# A minibinder along the loops of a calpain domain protein

The starting design is a 74-residue minibinder that lays its third strand along a loop of its target, a peptidase C2 calpain domain-containing protein from Panheteroptera (possibly just one domain of it).

Target sequence: MYCSGNYQLAELNGEWKAGITAGGSRNDLELFSTNPQFLLSVGPKENHRTSVESYYSEENKFNKIMVSICLEQNQEKPLSHVAYFIYKTDKEERLSAEYFLVVPPEGDTGAFVNWRQLRHEFRLSPGLYVIIPATFLPNIVRKFTLTIQTFPPFYLKELPNCDQSLQ

Starting binder: VLVRRLPSPPGMVTYLIRMPRPSGSVSKESAPRYAESLARRLLAPGVDNFMIEVEDDDDEDDVEVIVRALVPVQ

Co-folded model of the target and the binder:
Amino acid sequence: MYCSGNYQLAELNGEWKAGITAGGSRNDLELFSTNPQFLLSVGPKENHRTSVESYYSEENKFNKIMVSICLEQNQEKPLSHVAYFIYKTDKEERLSAEYFLVVPPEGDTGAFVNWRQLRHEFRLSPGLYVIIPATFLPNIVRKFTLTIQTFPPFYLKELPNCDQSLQ
Amino acid sequence: VLVRRLPSPPGMVTYLIRMPRPSGSVSKESAPRYAESLARRLLAPGVDNFMIEVEDDDDEDDVEVIVRALVPVQ
Repeated sequence: MYCSGNYQLAELNGEWKAGITAGGSRNDLELFSTNPQFLLSVGPKENHRTSVESYYSEENKFNKIMVSICLEQNQEKPLSHVAYFIYKTDKEERLSAEYFLVVPPEGDTGAFVNWRQLRHEFRLSPGLYVIIPATFLPNIVRKFTLTIQTFPPFYLKELPNCDQSLQ
Repeated sequence: VLVRRLPSPPGMVTYLIRMPRPSGSVSKESAPRYAESLARRLLAPGVDNFMIEVEDDDDEDDVEVIVRALVPVQ
């Protein structure tokens, strides 16, 4: 997806696959960690701060960037109950259950809802984030599209998944 | 607002919430937010994984919402 103008769009397709990438909610963090994970870089890299620096920086209070994130289910009824979670990270790699145990989401969509399109807007400091779309229960098979709209620079990519080795 | 606990599979609790449709103020998008707020008051602290389903018929005076929550495993 190519971005142009002041407000740009990027999107990626994904799928929850039973036994592979359909980890369900944070009720089970090991399973949750098997969901697809998408890296989002927001803002110029020179403005990025570590998670600790962001917590203490007054500059981040004034440097928030509006990011629109939409999760769309690509299949017909019945619609699954879905949500997504945003985690601040300092590295471009998948997050593990241990991370989710100690680090709360930077943002999320709240309760799981059976909507075709789930769109929320977030104000994010420049930095790296992982977006984790999930269904309410594990092992729900569904294709989806994740769409980001925000001001450049930003980029979106799926982080590699170990499909055959995950539970 | 009427709240009723329904039978649920093991590891879950289910609530039926029936709320009046005030003068057109409850919409498909706002009803889940209201139901989520109410559900958090009904659920024990630390129960954060729940789903909401809204049964909204524009011709009805009431909106029905189903809330299902995963209860923490031991």

Binder Phe50 and Ile52 form backbone hydrogen bonds with target Phe112 and rest against Ala111. On the same strand, Asn49 meets target Ser25 and Asn27, Met51 touches target His81, Phe112 and Phe136, and Glu53 hydrogen-bonds to that histidine. From the binder's first helix, Pro32 reaches target Trp115 and Glu36 reaches target Ala111.

The structures and binding effects here are all computed, so treat them as plausible guesses rather than measurements. Every mutation is made in the binder, and each mutant is built from and compared with the reference, the best design so far.

## Strand 3 and its neighbours

What happens on changing glutamate 29 to aspartate, asparagine 49 to tyrosine and glutamate 53 to lysine? Glu29 only grazes target Trp115, Asn49 lies against target Ser25 and Asn27, and Glu53 meets target His81 and Asn114.

The mutant is predicted to bind much more weakly and has no reliable placement. Bulk at 49 or reversed charge at 53 could be responsible.

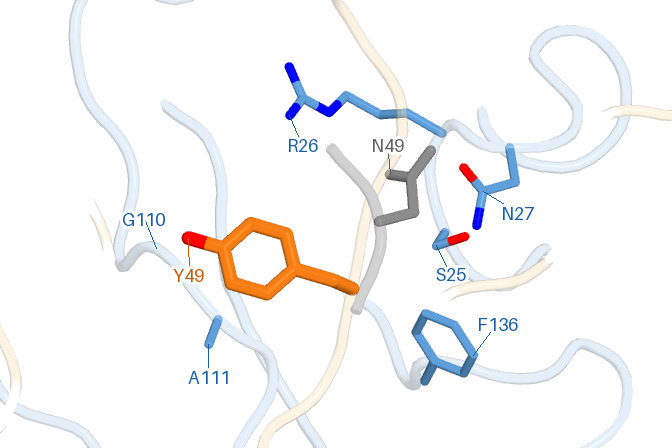
Asparagine 49 to tyrosine near target Ser25, Arg26 and Asn27, with the old side chain gray, the new one orange and target residues blue. The close-ups each come from a single predicted structure, whose polar contacts are dashed; only those that persist from model to model count as bonds in the text.

How about serine 25 to proline, aspartate 48 to arginine and asparagine 49 to aspartate? Of these binder residues, only Asn49 has steady partners, target Ser25 and Asn27.

This mutant comes out far ahead in the prediction and becomes the reference. Asp49 forms a salt bridge with target Arg26, while Arg48 lies against target Arg26 and Leu29. Both hydrogen-bond to the Arg26 backbone and, through their own backbones, to target Asn27. This network probably outweighs some packing lost elsewhere, though no single mutation can take the credit.

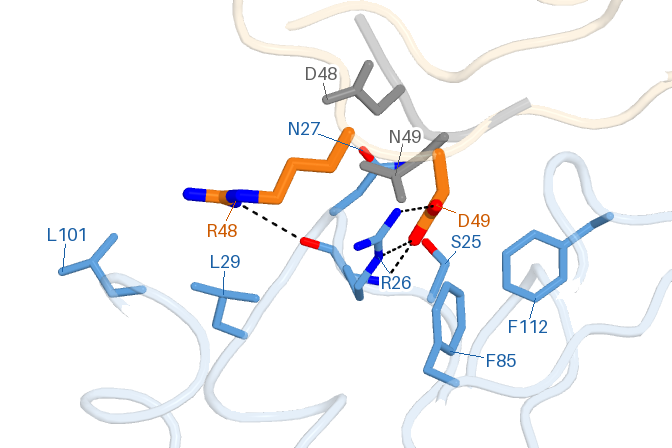
Asparagine 49 to aspartate and aspartate 48 to arginine, with target Arg26, Asn27 and Leu29.

What do two rings do, with glutamate 53 to histidine and leucine 70 to tyrosine? Glu53 bonds to target His81, and Leu70, on strand 4, touches target Phe136.

Predicted binding is about the same, so the reference stays. His53 bonds to target His81 and Asn114, and Tyr70 adds target Asn27. Binder Arg48 and Asp49 lose some hydrogen bonds, which may cancel the gains.

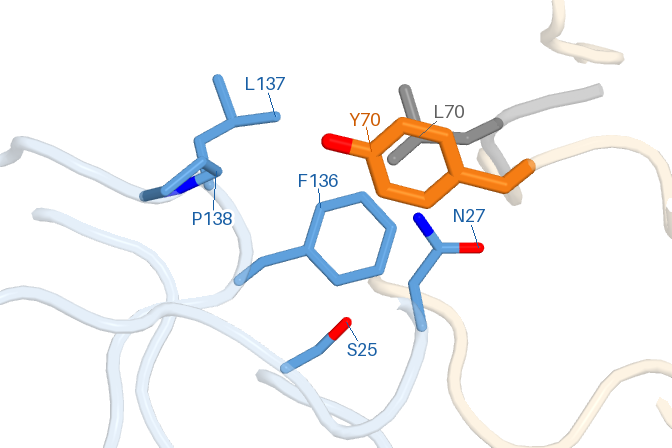
Leucine 70 to tyrosine beside target Asn27, Phe136 and Leu137.

And lysine 28 to arginine, arginine 48 to histidine and phenylalanine 50 to asparagine? Lys28 brushes target Trp115, Arg48 holds the target's Arg26 loop, and Phe50 covers target Ala111.

The combination is expected to hurt badly, and no dependable complex emerges. Histidine lacks arginine's reach and asparagine lacks phenylalanine's nonpolar surface, so either loss might matter.

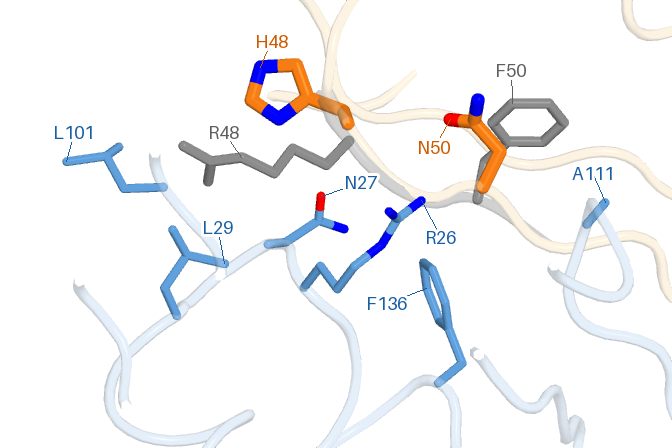
Arginine 48 to histidine and phenylalanine 50 to asparagine, with target Arg26, Leu29 and Ala111.

## The strand facing His81, Phe112 and Phe136

What follows from serine 30 to valine, methionine 51 to valine and leucine 70 to tryptophan? Ser30 has no steady partner, Met51 spans target His81 and Phe136, and Leu70 also touches Phe136.

The mutant falls far behind in the prediction. Yet Val51 keeps both partners and Trp70 adds target Asn27 and Leu137, so the contacts do not explain the loss.

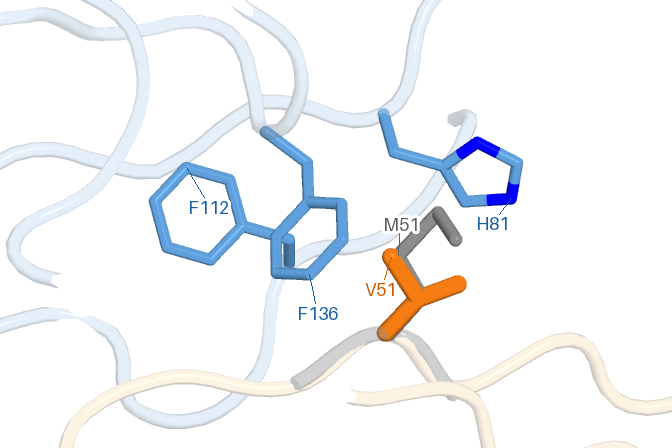
Methionine 51 to valine among target His81, Phe112 and Phe136.

How does the binder take proline 32 to glutamine, arginine 48 to glutamate and methionine 51 to glutamate? Pro32 rests on target Trp115, Arg48 on target Arg26 and Leu29, and Met51 on target His81 and Phe136.

Much weaker binding is predicted, with no convincing docked arrangement. All three mutations alter interface packing, and a charge beside the target's Phe136 ring may be costly because it must shed water.

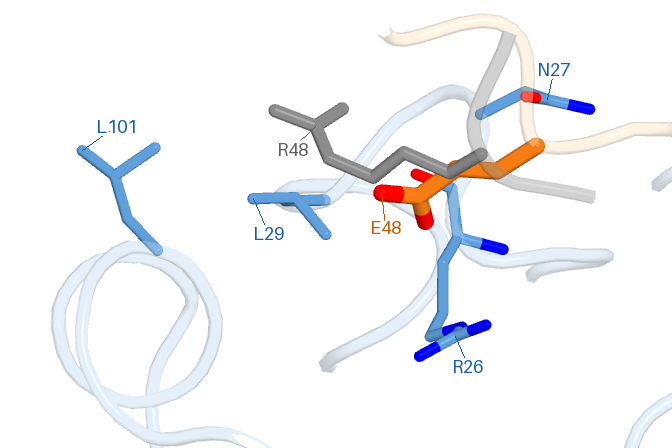
Arginine 48 to glutamate, overlaid on the reference pose near target Arg26, Asn27 and Leu29.

What about aspartate 49 to arginine with isoleucine 52 to glutamine? Asp49 pairs with target Arg26, and Ile52 sits on target Ala111 while its backbone bonds to Phe112.

These are expected to hurt greatly, and the binder's position becomes uncertain. Arginine would replace a salt bridge with two like charges, and glutamine would make a nonpolar contact polar.

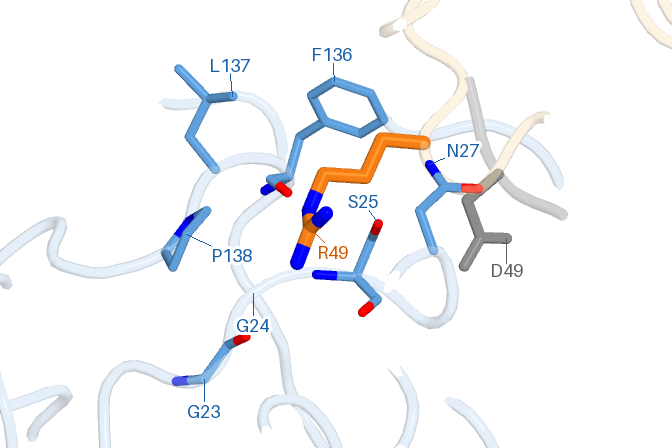
Aspartate 49 to arginine, overlaid on the reference pose near target Ser25, Asn27 and Phe136.

What if aspartate 49 to arginine comes instead with glutamate 53 to arginine? The two acids engage target Arg26 and His81, respectively.

The prediction puts this mutant far behind, again without a trustworthy placement. Ile52 is intact here, which adds suspicion to Arg49, although Arg53 could also contribute.

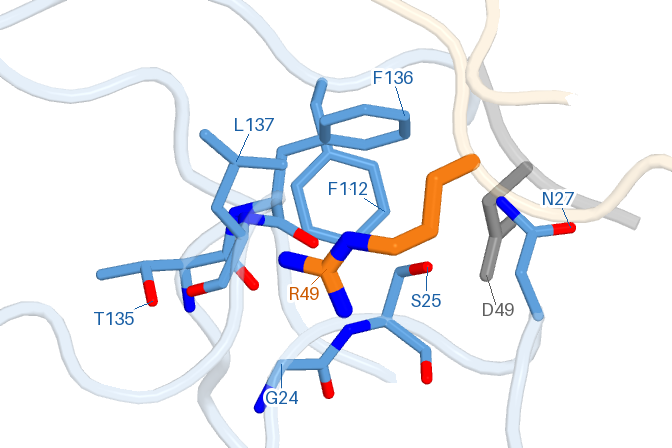
Aspartate 49 to arginine, overlaid on the reference pose near target Ser25, Asn27 and Phe112.

## Helix 1 and the loop from Gly110 to Trp115

Where do glutamate 29 to aspartate, glutamate 36 to aspartate and phenylalanine 50 to methionine lead? Glu29 has no steady contact, Glu36 now touches target Gly110, and Phe50 lies on target Ala111.

The mutant is predicted to bind far more weakly. Asp36 shifts to Ala111, while Met50 keeps its backbone pairing but leaves that alanine. Losing the ring may matter, as may shortening the acid at 36.

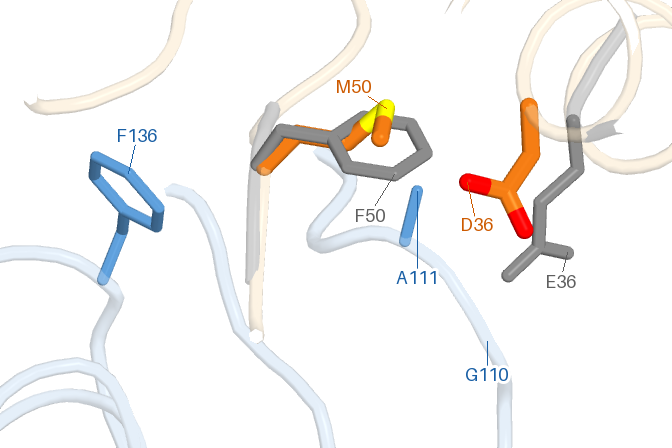
Phenylalanine 50 to methionine and glutamate 36 to aspartate, with target Gly110 and Ala111.

What would you expect from proline 32 to leucine and valine 65 to alanine? Pro32 touches target Trp115, while Val65, on strand 4, has no steady partner.

The pair is predicted to bind more tightly and is carried into the reference. Leu32 reaches target Val113 as well as Trp115, and binder Glu36 regains packing against target Ala111. Leucine plausibly covers this nonpolar patch better, although Ala65 could act indirectly through the fold.

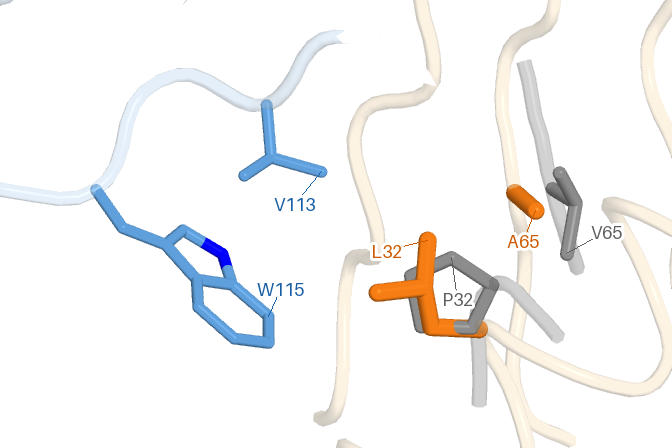
Proline 32 to leucine and valine 65 to alanine, with target Val113 and Trp115.

How do glutamate 36 to proline, aspartate 49 to arginine and phenylalanine 50 to leucine fare? Glu36 bonds to the backbone of target Ala111, Phe50 leans on the same residue, and Asp49 pairs with target Arg26.

They come out far behind in the prediction, with no settled binding mode. The lost salt bridge, the missing ring and a proline straining the helix are all possible causes.

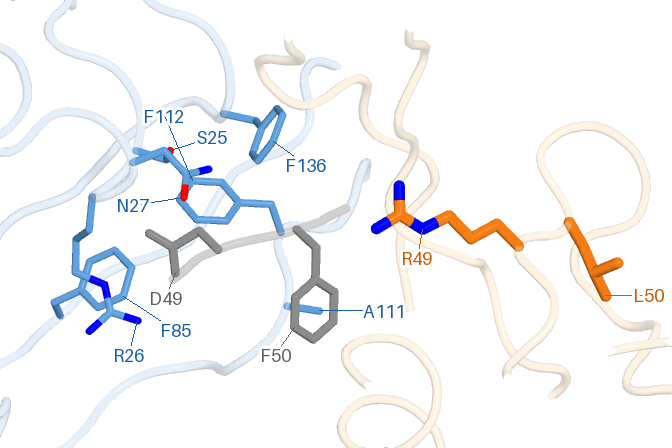
Aspartate 49 to arginine and phenylalanine 50 to leucine, overlaid on the reference pose near target Arg26, Ala111 and Phe112.

What of leucine 32 to methionine, glutamate 36 to valine and aspartate 49 to proline? Leu32 covers target Val113 and Trp115, Glu36 meets target Gly110 and Ala111, and Asp49 grips the target's Arg26 loop.

This set is expected to hurt severely, and the complex cannot be modelled with confidence. One likely reason is that proline has neither aspartate's charge nor a backbone NH to donate. Valine also cannot make the side-chain hydrogen bond of Glu36.

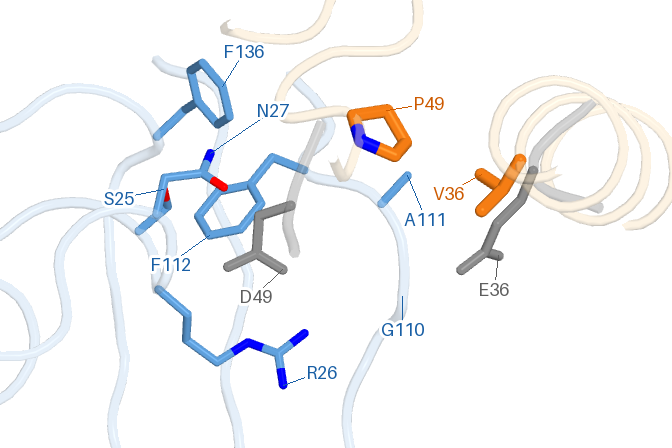
Aspartate 49 to proline and glutamate 36 to valine, overlaid on the reference pose near target Arg26, Asn27 and Ala111.

## The two ends of strand 3

What comes of leucine 32 to asparagine, arginine 48 to glutamine and glutamate 53 to methionine? Leu32 touches target Val113 and Trp115, Arg48 bonds to target Arg26 and Asn27, and Glu53 bonds to target His81.

Weaker binding is predicted. Asn32 loses Val113, Gln48 touches Arg26 without hydrogen bonds, and Met53 keeps only target Asn114. Small losses at several sites probably add up, despite new contacts elsewhere.

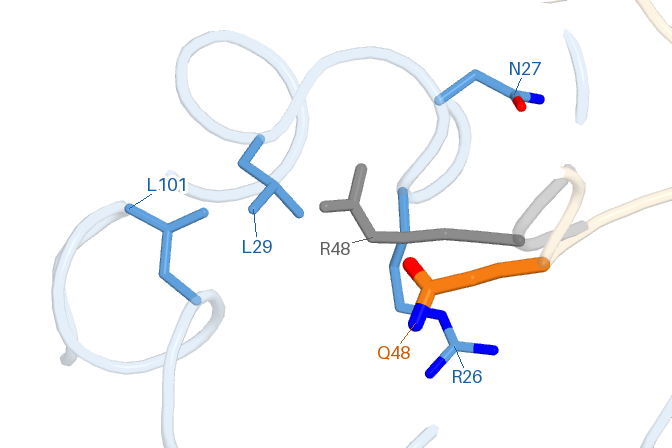
Arginine 48 to glutamine beside target Arg26, Asn27 and Leu29.

What does an extra carbon do, in valine 47 to isoleucine and aspartate 49 to glutamate? Val47, in a loop, skims target Asn27, and Asp49 makes the salt bridge to target Arg26.

The mutant comes out behind in the prediction. Glu49 keeps the salt bridge, but binder Arg48 loses its hold on Arg26, and Ile47 has no steady contact. The longer acid may disturb its neighbour, suggesting that length matters alongside charge.

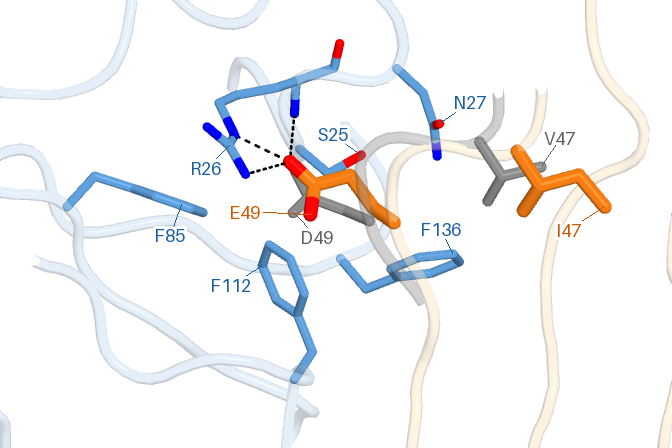
Aspartate 49 to glutamate and valine 47 to isoleucine, with target Ser25, Arg26 and Asn27.

How about methionine 12 to tryptophan, serine 30 to lysine and glutamate 53 to aspartate? Met12, on strand 2, and Ser30 have no steady contacts in the reference, while Glu53 meets target His81 and Asn114.

These mutations are expected to help, and the mutant becomes the reference. Trp12 lies against target Phe136 and Leu137, Asp53 keeps the His81 bond, and binder Asp49 gains target Phe85. Lys30 finds no partner. A broad ring on a nonpolar patch is a plausible explanation, but it is not tested alone.

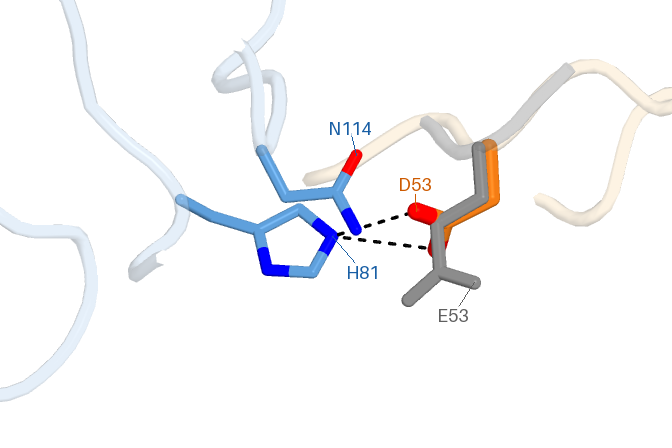
Glutamate 53 to aspartate beside target His81 and Asn114.

## The flanks at Phe136 and Ala111

What happens with arginine 21 to lysine and leucine 70 to valine? Arg21 sits in a loop with no steady target contact, and Leu70 touches target Phe136.

Predicted binding is essentially unchanged, and the reference is kept. Val70 still reaches Phe136, so a smaller nonpolar side chain seems sufficient.

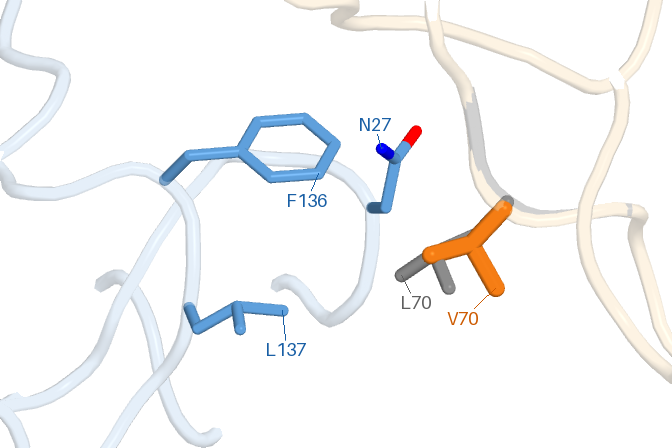
Leucine 70 to valine near target Asn27, Phe136 and Leu137.

And glutamate 36 to proline with phenylalanine 50 to histidine? Both original residues touch target Ala111, and Glu36 also bonds to its backbone.

This mutant is predicted to bind much more weakly. His50 retains the packing and backbone pairing, but Pro36 hardly reaches Ala111. The lost hydrogen bond, a strained helix or the more polar ring could each contribute.

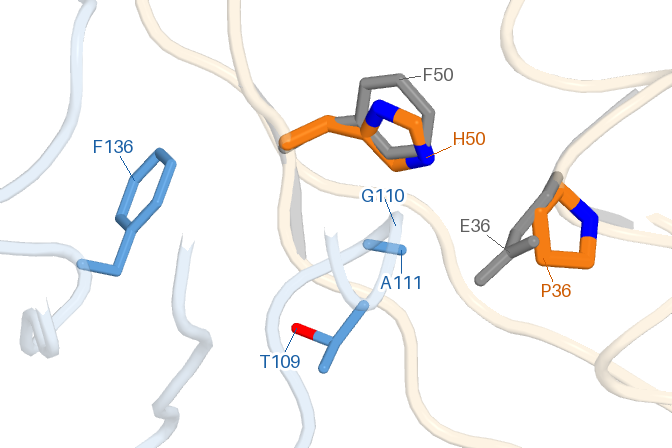
Phenylalanine 50 to histidine and glutamate 36 to proline, with target Gly110 and Ala111.

## The whole interface

The best design is the reference carrying Trp12, Pro25, Lys30, Leu32, Arg48, Asp49, Asp53 and Ala65. It is predicted to bind far more tightly than the start, with a confidently modelled interface.

Final binder: VLVRRLPSPPGWVTYLIRMPRPSGPVSKEKALRYAESLARRLLAPGVRDFMIDVEDDDDEDDVEAIVRALVPVQ

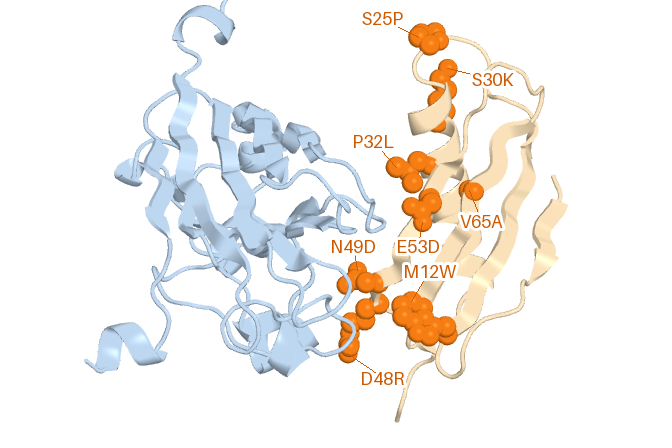
The final complex, with the target pale blue, the binder pale orange and side chains that differ from the start as orange spheres.

The predictions favor a binder strand whose positions 50 and 52 pair with the backbone of target Phe112, with phenylalanine and isoleucine against target Ala111 and Met51 between target His81 and Phe136. At one end, they favor arginine at 48 and a short acid at 49 to hold the target's Arg26 loop. At the other, position 53 appears to accept aspartate, glutamate or histidine, each hydrogen-bonding to target His81.

Around that strand, they favor leucine at 32 on target Val113 and Trp115, glutamate at 36 reaching the Ala111 backbone, and tryptophan at 12 on target Phe136 and Leu137. Position 70 seems to tolerate leucine, valine or tyrosine.

Because the mutations come in groups, each preference is an inference. With that caution, the predictions argue against positive charge at 49 or 53, proline at 36 or 49, polar side chains at 32 or 50 through 52, and giving up Arg48, Phe50 or Met51.